# A nanobody against a mycobacterial Fur family regulator

The starting design was a nanobody that lay against its target, a Fur family transcriptional regulator from Mycobacterium, mainly through CDR3. All structures and binding outcomes here are computed predictions, and none comes from an assay.

Target sequence: MNAEQLRQRLIAALAAAGEPMTTSVLLTTLNTGNTPADRPIVVEEVYRGLRILADQGVVRRVTGQPGRSAHWALTRITR

Starting nanobody: DVQLVESGGGLVQPGGSLRLSCAASGDIFRIYDMGWYRQAPGKQRELVATISSGGVAFYADSVKGRFTISRDNAKNTVYLQMNSLRPEDTAVYYCNADKILSSSLIEQYWGQGTLVTVSS

Predicted structure:
């Protein structure tokens, strides 16, 4: 799976959840969707994809959450 | 460490305006995502607005079109311009600073809050 495909799967996972997801939950979600033949995705690849999407305005950090885990969501379209 | 001090709260009539300020000290301010949260008595703290280190704003639906968040990196300050205030906006307003430490970990800081009362 190339980096663009990974980013598209991140968007799909966030859309399907309908709520903020942590970097770790996104990692688990993407690896559960892989076939046994696929190389496991690592957390650094997920984070890099999320950063790229955030720089593009497609996702955002959801702050103010309890604990120390980074949360992410799709950027809202409606203002 | 970052220390956050909110100011600008007070008593205002419905339909009025207030501008909140949050002054940050300590670490480099410009790398933090900044936000405003509020808590009314007996309720859970809720998001009002955030502004990323890159200047991208996000608003709760309840305040869209009425509130504007901004940041001034030269002054290490984030602002919340609140217009068309309503009684339901009455709350203690808290400033939050958040940064990513690693792929999955964050560090965050909270101010002590400033009271906004919207009443006739």
């Amino acid at each position: 799976m190339n980096a663009e495909q990974l980013r598209q799967r991140l968007i799909a996972a966030l859309a399907a959840a309908g709520e903020p997801m942590t970097t770790s939950v996104l990692l688990t979600t993407l690896n559960t969707g892989n076939t046994p033949a696929d190389r496991p995705i690592v957390v650094e690849e997920v984070y890099r994809g999320l950063r790229i999407l955030a720089d593009q305005g497609v996702v955002r950090r959801v702050t103010g959450q309890p604990g120390r885990s980074a949360h992410w969501a799709l950027t809202r379209i409606t203002r | 460490d970052v220390q956050l001090v909110e100011s600008g709260g007070g008593l205002v009539q419905p339909g009025g305006s207030l501008r909140l300020s949050c002054a940050a000290s300590g670490d480099i301010f410009r790398i933090y995502d900044m936000g405003w949260y509020r808590q009314a008595p007996g309720k859970q703290r809720e998001l009002v607005a955030t502004i990323s280190s890159g200047g991208v704003a996000f608003y709760a639906d309840s305040v869209k079109g009425r509130f504007t968040i901004s940041r001034d990196n030269a002054k290490n300050t984030v602002y919340l311009q609140m217009n068309s205030l309503r009684p339901e906006d009455t709350a203690v307003y808290y400033c939050n600073a958040d940064k990513i430490l690693s792929s999955s970990l964050i560090e965050q800081y909270w101010g002590q809050g400033t009271l906004v009362t919207v009443s006739s």

Numbering is sequential along each chain, not by an antibody scheme. In CDR3, D98 formed a salt bridge with target R61, while I100, S103 and S104 covered a patch including the target's helical T23, V43 and Y47. S104, I106 and Q108 hydrogen-bonded to the backbone of the target loop spanning T63 to A70, and framework residues Y37 and W110 met the start of that loop. In CDR2, F58 rested on target R60.

Each variant added nanobody mutations to the best design so far and was compared with it.

## S53K and L105F

This variant scored far below the starting design and had no reliable pose. S53 in CDR2 had made no lasting contact, while L105 in CDR3 had leaned on target R68. Those contacts did not explain the drop.

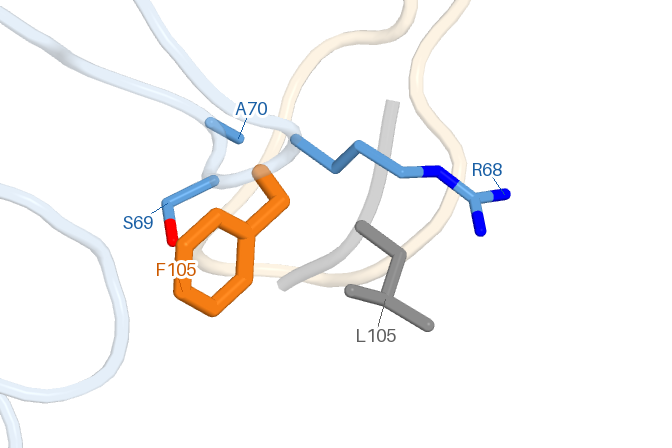
L105F laid onto the earlier pose near target R68, S69 and A70, with the old side chain gray, the new one orange and the target blue. These views use one predicted model apiece and draw its polar contacts as dashes; some don't hold up in repeat predictions, and the text doesn't count them.

## D33G and S102D

The pair underperformed badly in silico, leaving the placement uncertain. D33 in CDR1 had only grazed target R61 and T63, and S102 in CDR3 had no steady partner. Such sparse contacts offered no clear cause.

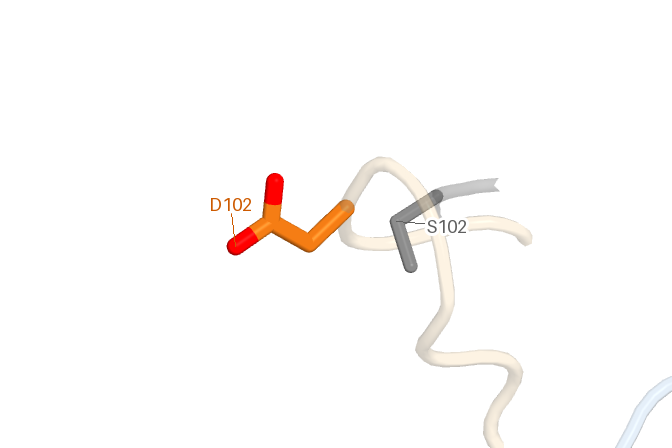
S102D laid onto the earlier pose, with no target residue near enough to draw.

## D98Y and I100E

These mutations also scored far below the start, with no dependable complex. D98 had paired with target R61 and touched T63, while I100 had lain against Y47 and R61. Tyrosine removed the charge at 98, a plausible cause, though the two effects could not be separated.

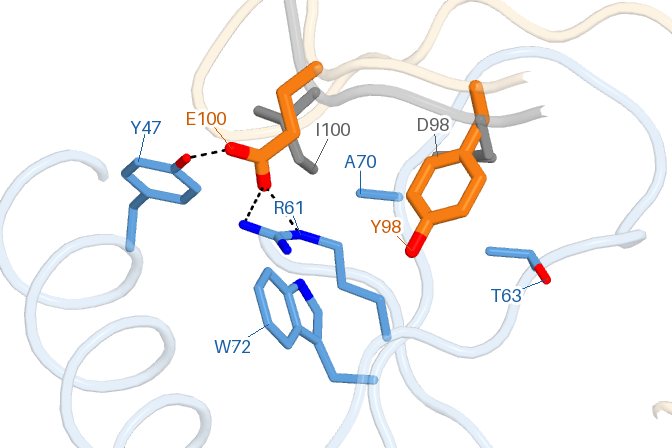
D98Y and I100E with target Y47, R61, T63, A70 and W72.

## N96R and I106D

The variant underperformed heavily in silico and could not be placed with confidence. N96 in CDR3 had just brushed target T63 and G64. I106 had bonded backbone to backbone with R68 and packed along R68 to A70. Aspartate may have covered that stretch poorly, or arginine may have crowded position 96.

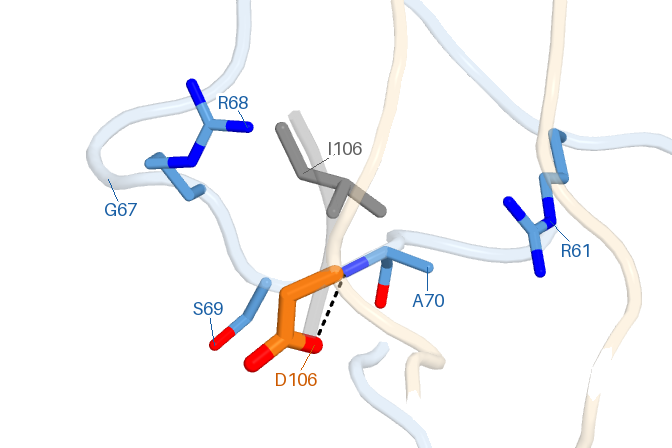
I106D with target R61 and G67 to A70.

## L105S and Q108E

Together these scored far below the start, without a credible pose. L105 had packed against target R68, and Q108 had hydrogen-bonded to the backbone of Q65 and G67. Glutamate lacks glutamine's amide donor, so it may have suited that backbone poorly.

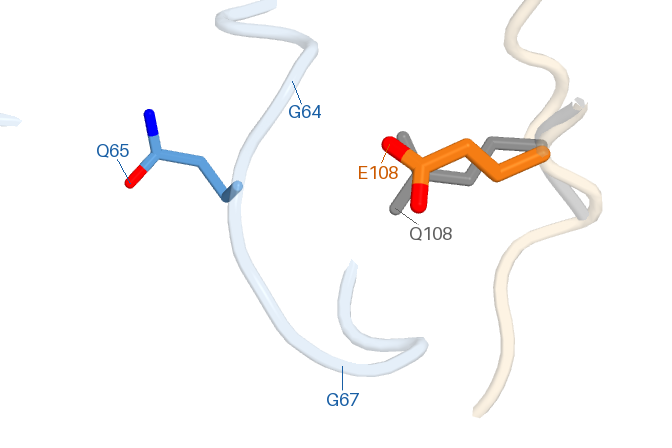
Q108E laid onto the earlier pose beside target G64, Q65 and G67.

## D98L and S104L

The double leucine variant scored far below the start, and its position was unresolved. S104 had touched target T23 and bonded to A70 through its backbone, which leucine could in principle still do. Losing the D98 salt bridge to target R61 seemed the likelier problem.

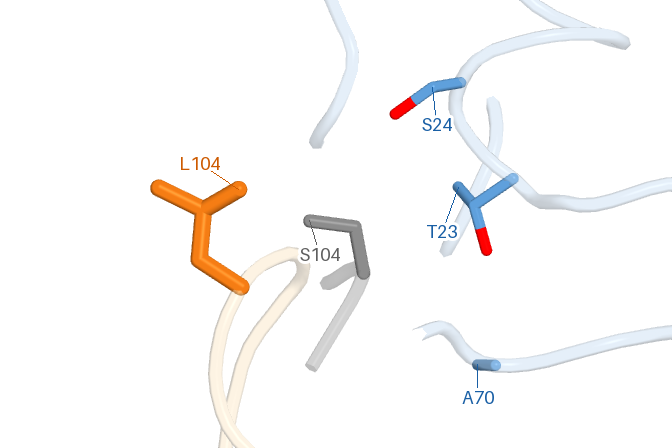
S104L laid onto the earlier pose near target T23, S24 and A70.

## F58K and I100Q

A large underperformance in silico followed, with no trustworthy pose. F58 had rested on target R60, and I100 on Y47 and R61. An aromatic ring can stack on arginine, whereas lysine brings a like charge, so F58K may have contributed.

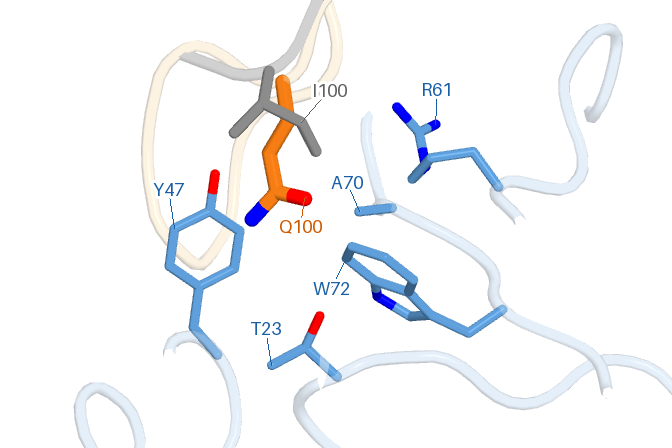
I100Q laid onto the earlier pose among target T23, Y47, R61, A70 and W72.

## D98Q and S103M

This combination scored far below the start and yielded no settled complex. Glutamine could not supply D98's charge to target R61. S103 had fitted against target V43 and Y47 with its backbone bonded to T23, and methionine may have been too long there.

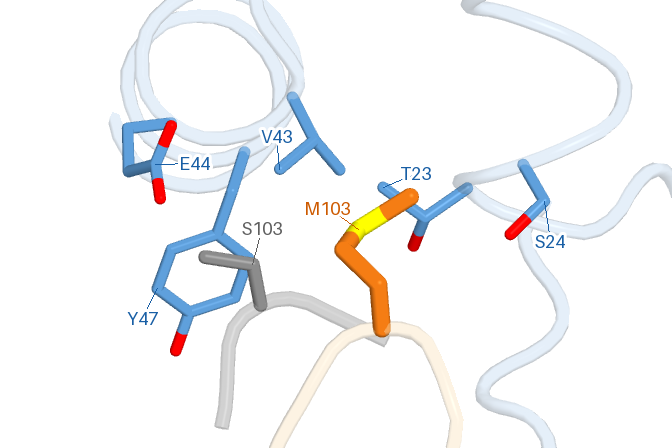
S103M laid onto the earlier pose near target T23, S24, V43, E44 and Y47.

## S104M and L105F

This variant outperformed the starting design in silico, and both mutations were carried forward. M104 kept the contact with target T23 and the backbone bond to A70, and its longer nonpolar side chain also reached V43. F105 only skimmed R68 and A70, where leucine had packed on R68. The added packing may have helped, but neither mutation was isolated. L105F was evidently tolerated here, despite its earlier showing with S53K.

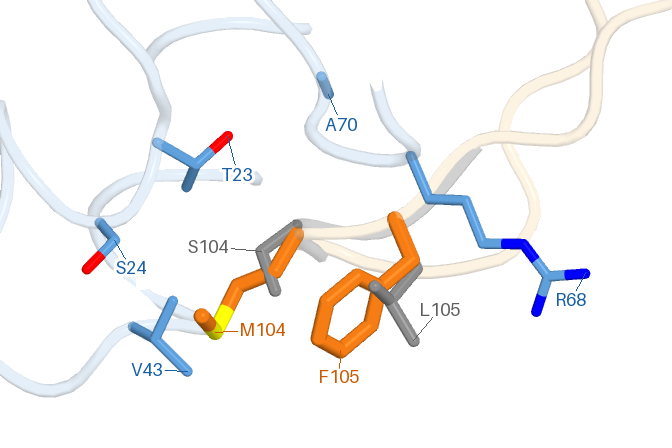
S104M and L105F with target T23, S24, V43, R68 and A70.

## S102Y and F105L

The pair scored below the best design so far and was dropped. S102 had scarcely met target Y47, whereas Y102 packed on V43, E44 and Y47 and bonded to T23 through its backbone. The restored L105 packed on and hydrogen-bonded to R68.

However, the pose shifted. Nanobody D33 gained a salt bridge with target R51, while framework Y37 lost its bonds to the backbone of T63 and G64. Loosening that hold may have outweighed the gains.

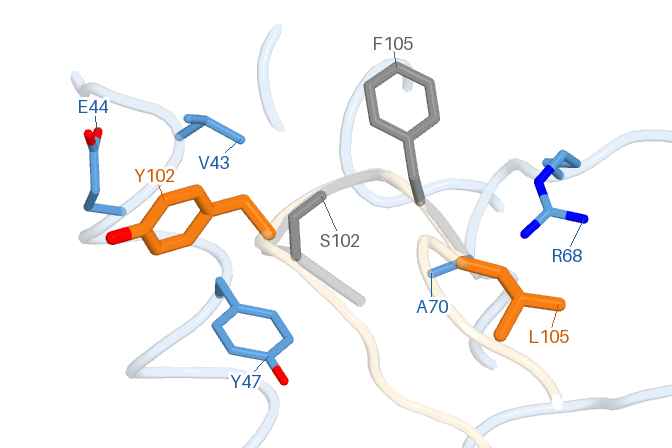
S102Y and F105L with target V43, E44, Y47, R68 and A70.

## S53K and S103P

These mutations scored above the best design so far, and both were kept. K53, like the serine, had no steady partner. P103 retained the backbone bond to target T23 and the packing on Y47, and regained a contact with V43. Nanobody M104 now reached target S24, while D33 lost a salt bridge it had formed with R61.

Proline's compact ring may have filled the patch and stiffened CDR3, although its effect was not isolated. The design now held both S53K and L105F, so that pair's earlier result depended on context.

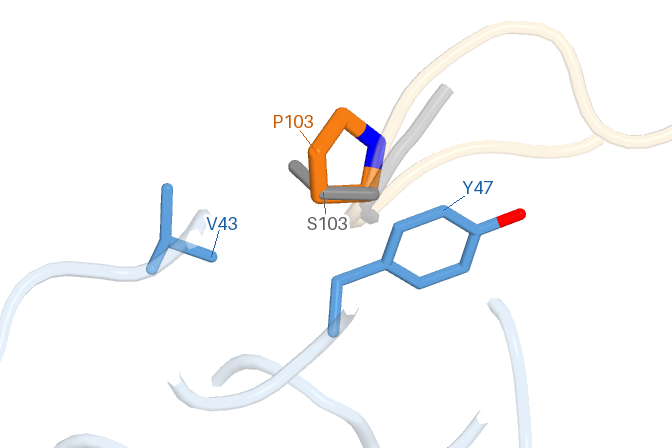
S103P against target V43 and Y47.

## F58M and I106S

The variant underperformed the best design so far by a wide margin in silico, with no reliable pose. Methionine removed the ring lying on target R60, and serine removed most of the side chain lining R68 to A70. Either loss of packing could have been responsible.

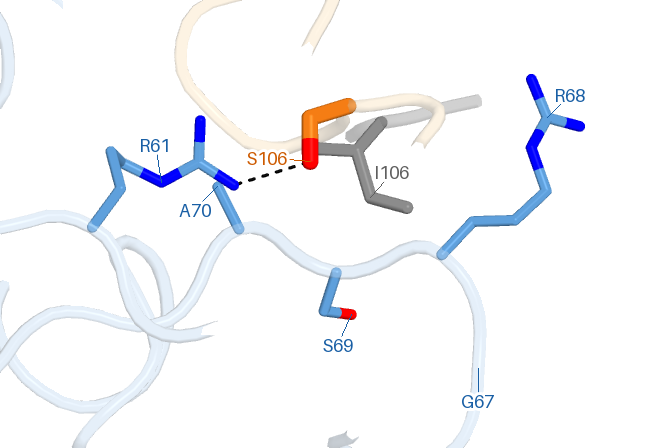
I106S with target R61 and G67 to A70.

## S52T and M104S

This pair scored about level with the best design so far and was not adopted. Neither residue at CDR2 position 52 held a steady contact. S104 gave up methionine's packing on target S24 and V43 but hydrogen-bonded to S24 and kept the backbone bond to A70. Methionine therefore seemed dispensable in this background.

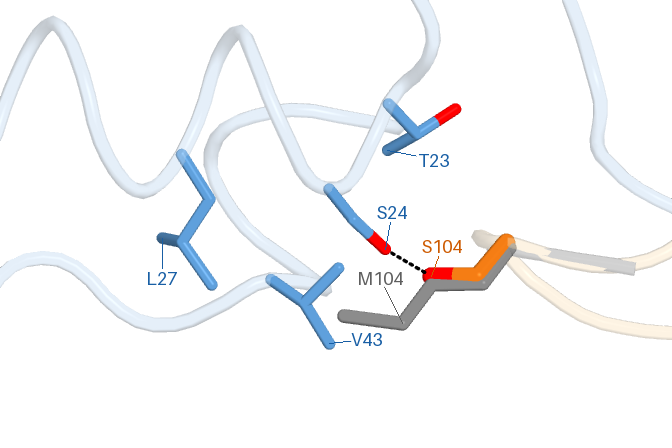
M104S near target T23, S24, L27 and V43.

## D33N and F58W

Despite their conservative chemistry, these mutations scored far below the best design so far and left the pose uncertain. D33 had been only marginally in contact with target R61, and F58 had packed on R60. Tryptophan's bulk or the lost negative charge may have mattered.

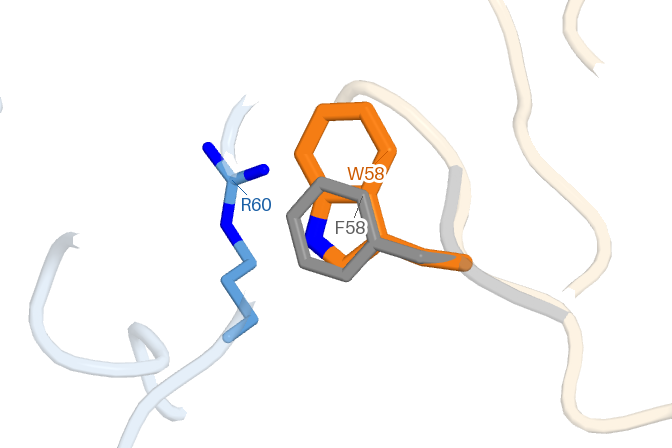
F58W laid onto the earlier pose beside target R60.

## I100E and L101Y

The variant outperformed the best design so far in silico, and both CDR3 mutations were retained. E100 preserved isoleucine's packing on target Y47 and R61, adding a hydrogen bond to Y47 and salt bridges with R51 and R61. Y101 hydrogen-bonded to R68, which leucine had hardly reached. Nanobody K53 now sat near the like-charged target R51, and I106 lost contact with S69.

Glutamate appeared well suited to this basic patch, though the credit was shared with Y101. Its earlier poor result had come with D98Y, suggesting that E100 complemented D98 but could not replace it.

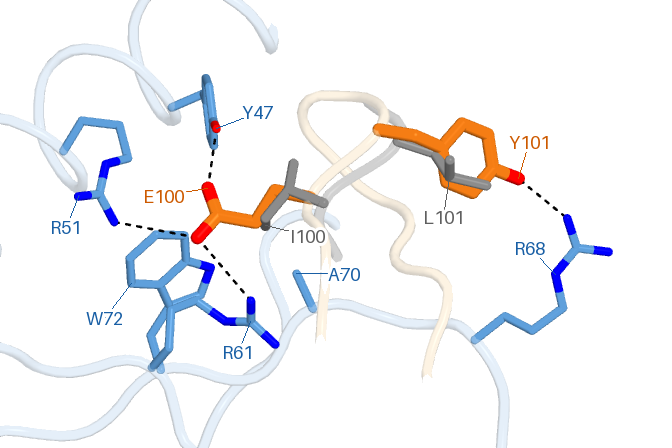
I100E and L101Y with target Y47, R51, R61, R68, A70 and W72.

## D98Q and Q108M

These scored far below the best design so far, with no dependable placement. They removed the charge facing target R61 from position 98 and the amide bonding to the backbone of Q65 and G67. Even with E100 present, those polar anchors may have been too much to lose together.

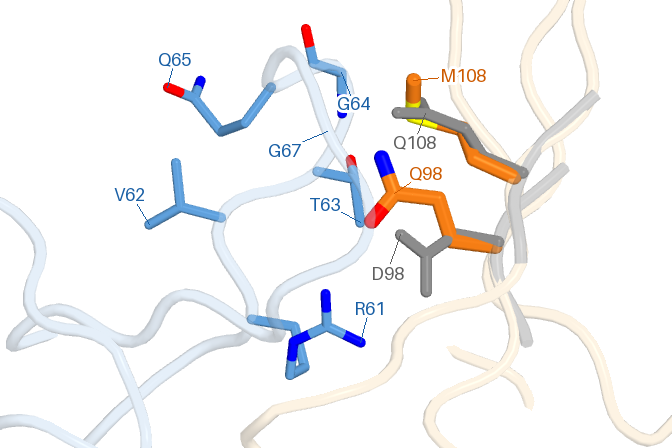
D98Q and Q108M laid onto the earlier pose along target R61 to Q65 and G67.

## T50S and D98R

In silico, this variant underperformed the best design so far severely and had no convincing pose. T50 in CDR2 had only grazed target T63. D98R put a positive charge where aspartate had paired with target R61, making repulsion the likelier explanation.

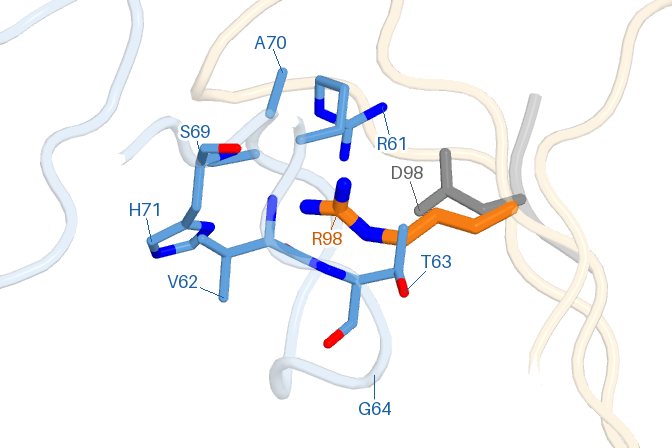
D98R with target R61 to G64 and S69 to H71.

## The final design

The best design overall carried S53K, I100E, L101Y, S103P, S104M and L105F. It scored far above the start, with a confidently predicted interface.

Final nanobody: DVQLVESGGGLVQPGGSLRLSCAASGDIFRIYDMGWYRQAPGKQRELVATISKGGVAFYADSVKGRFTISRDNAKNTVYLQMNSLRPEDTAVYYCNADKEYSPMFIEQYWGQGTLVTVSS

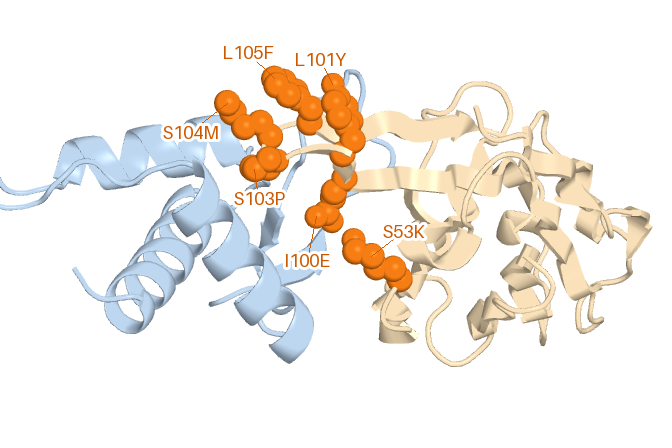
The final complex, with the target pale blue, the nanobody pale orange and the mutated side chains as orange spheres.

## What this target wants from a binder

Because mutations came in pairs, single-position preferences remain inferences. The predictions favored acidic side chains facing the target's arginines: D98 against R61, and E100 between R51 and R61. Every variant that replaced D98 scored far lower.

On the target's helical patch, they favored compact P103 against V43 and Y47, while position 104 accepted methionine or serine, both bonding through the backbone to A70. Along the target loop, they favored Y101's hydrogen bond to R68, nonpolar I106, the Q108 amide, and framework Y37 and W110 near G64. Phenylalanine was the preferred partner at 58 for target R60.

The predictions argued against neutralizing or reversing the charge at 98, making 106 small and polar, replacing F58 or Q108, and gaining contacts at the cost of Y37's hold on the target loop.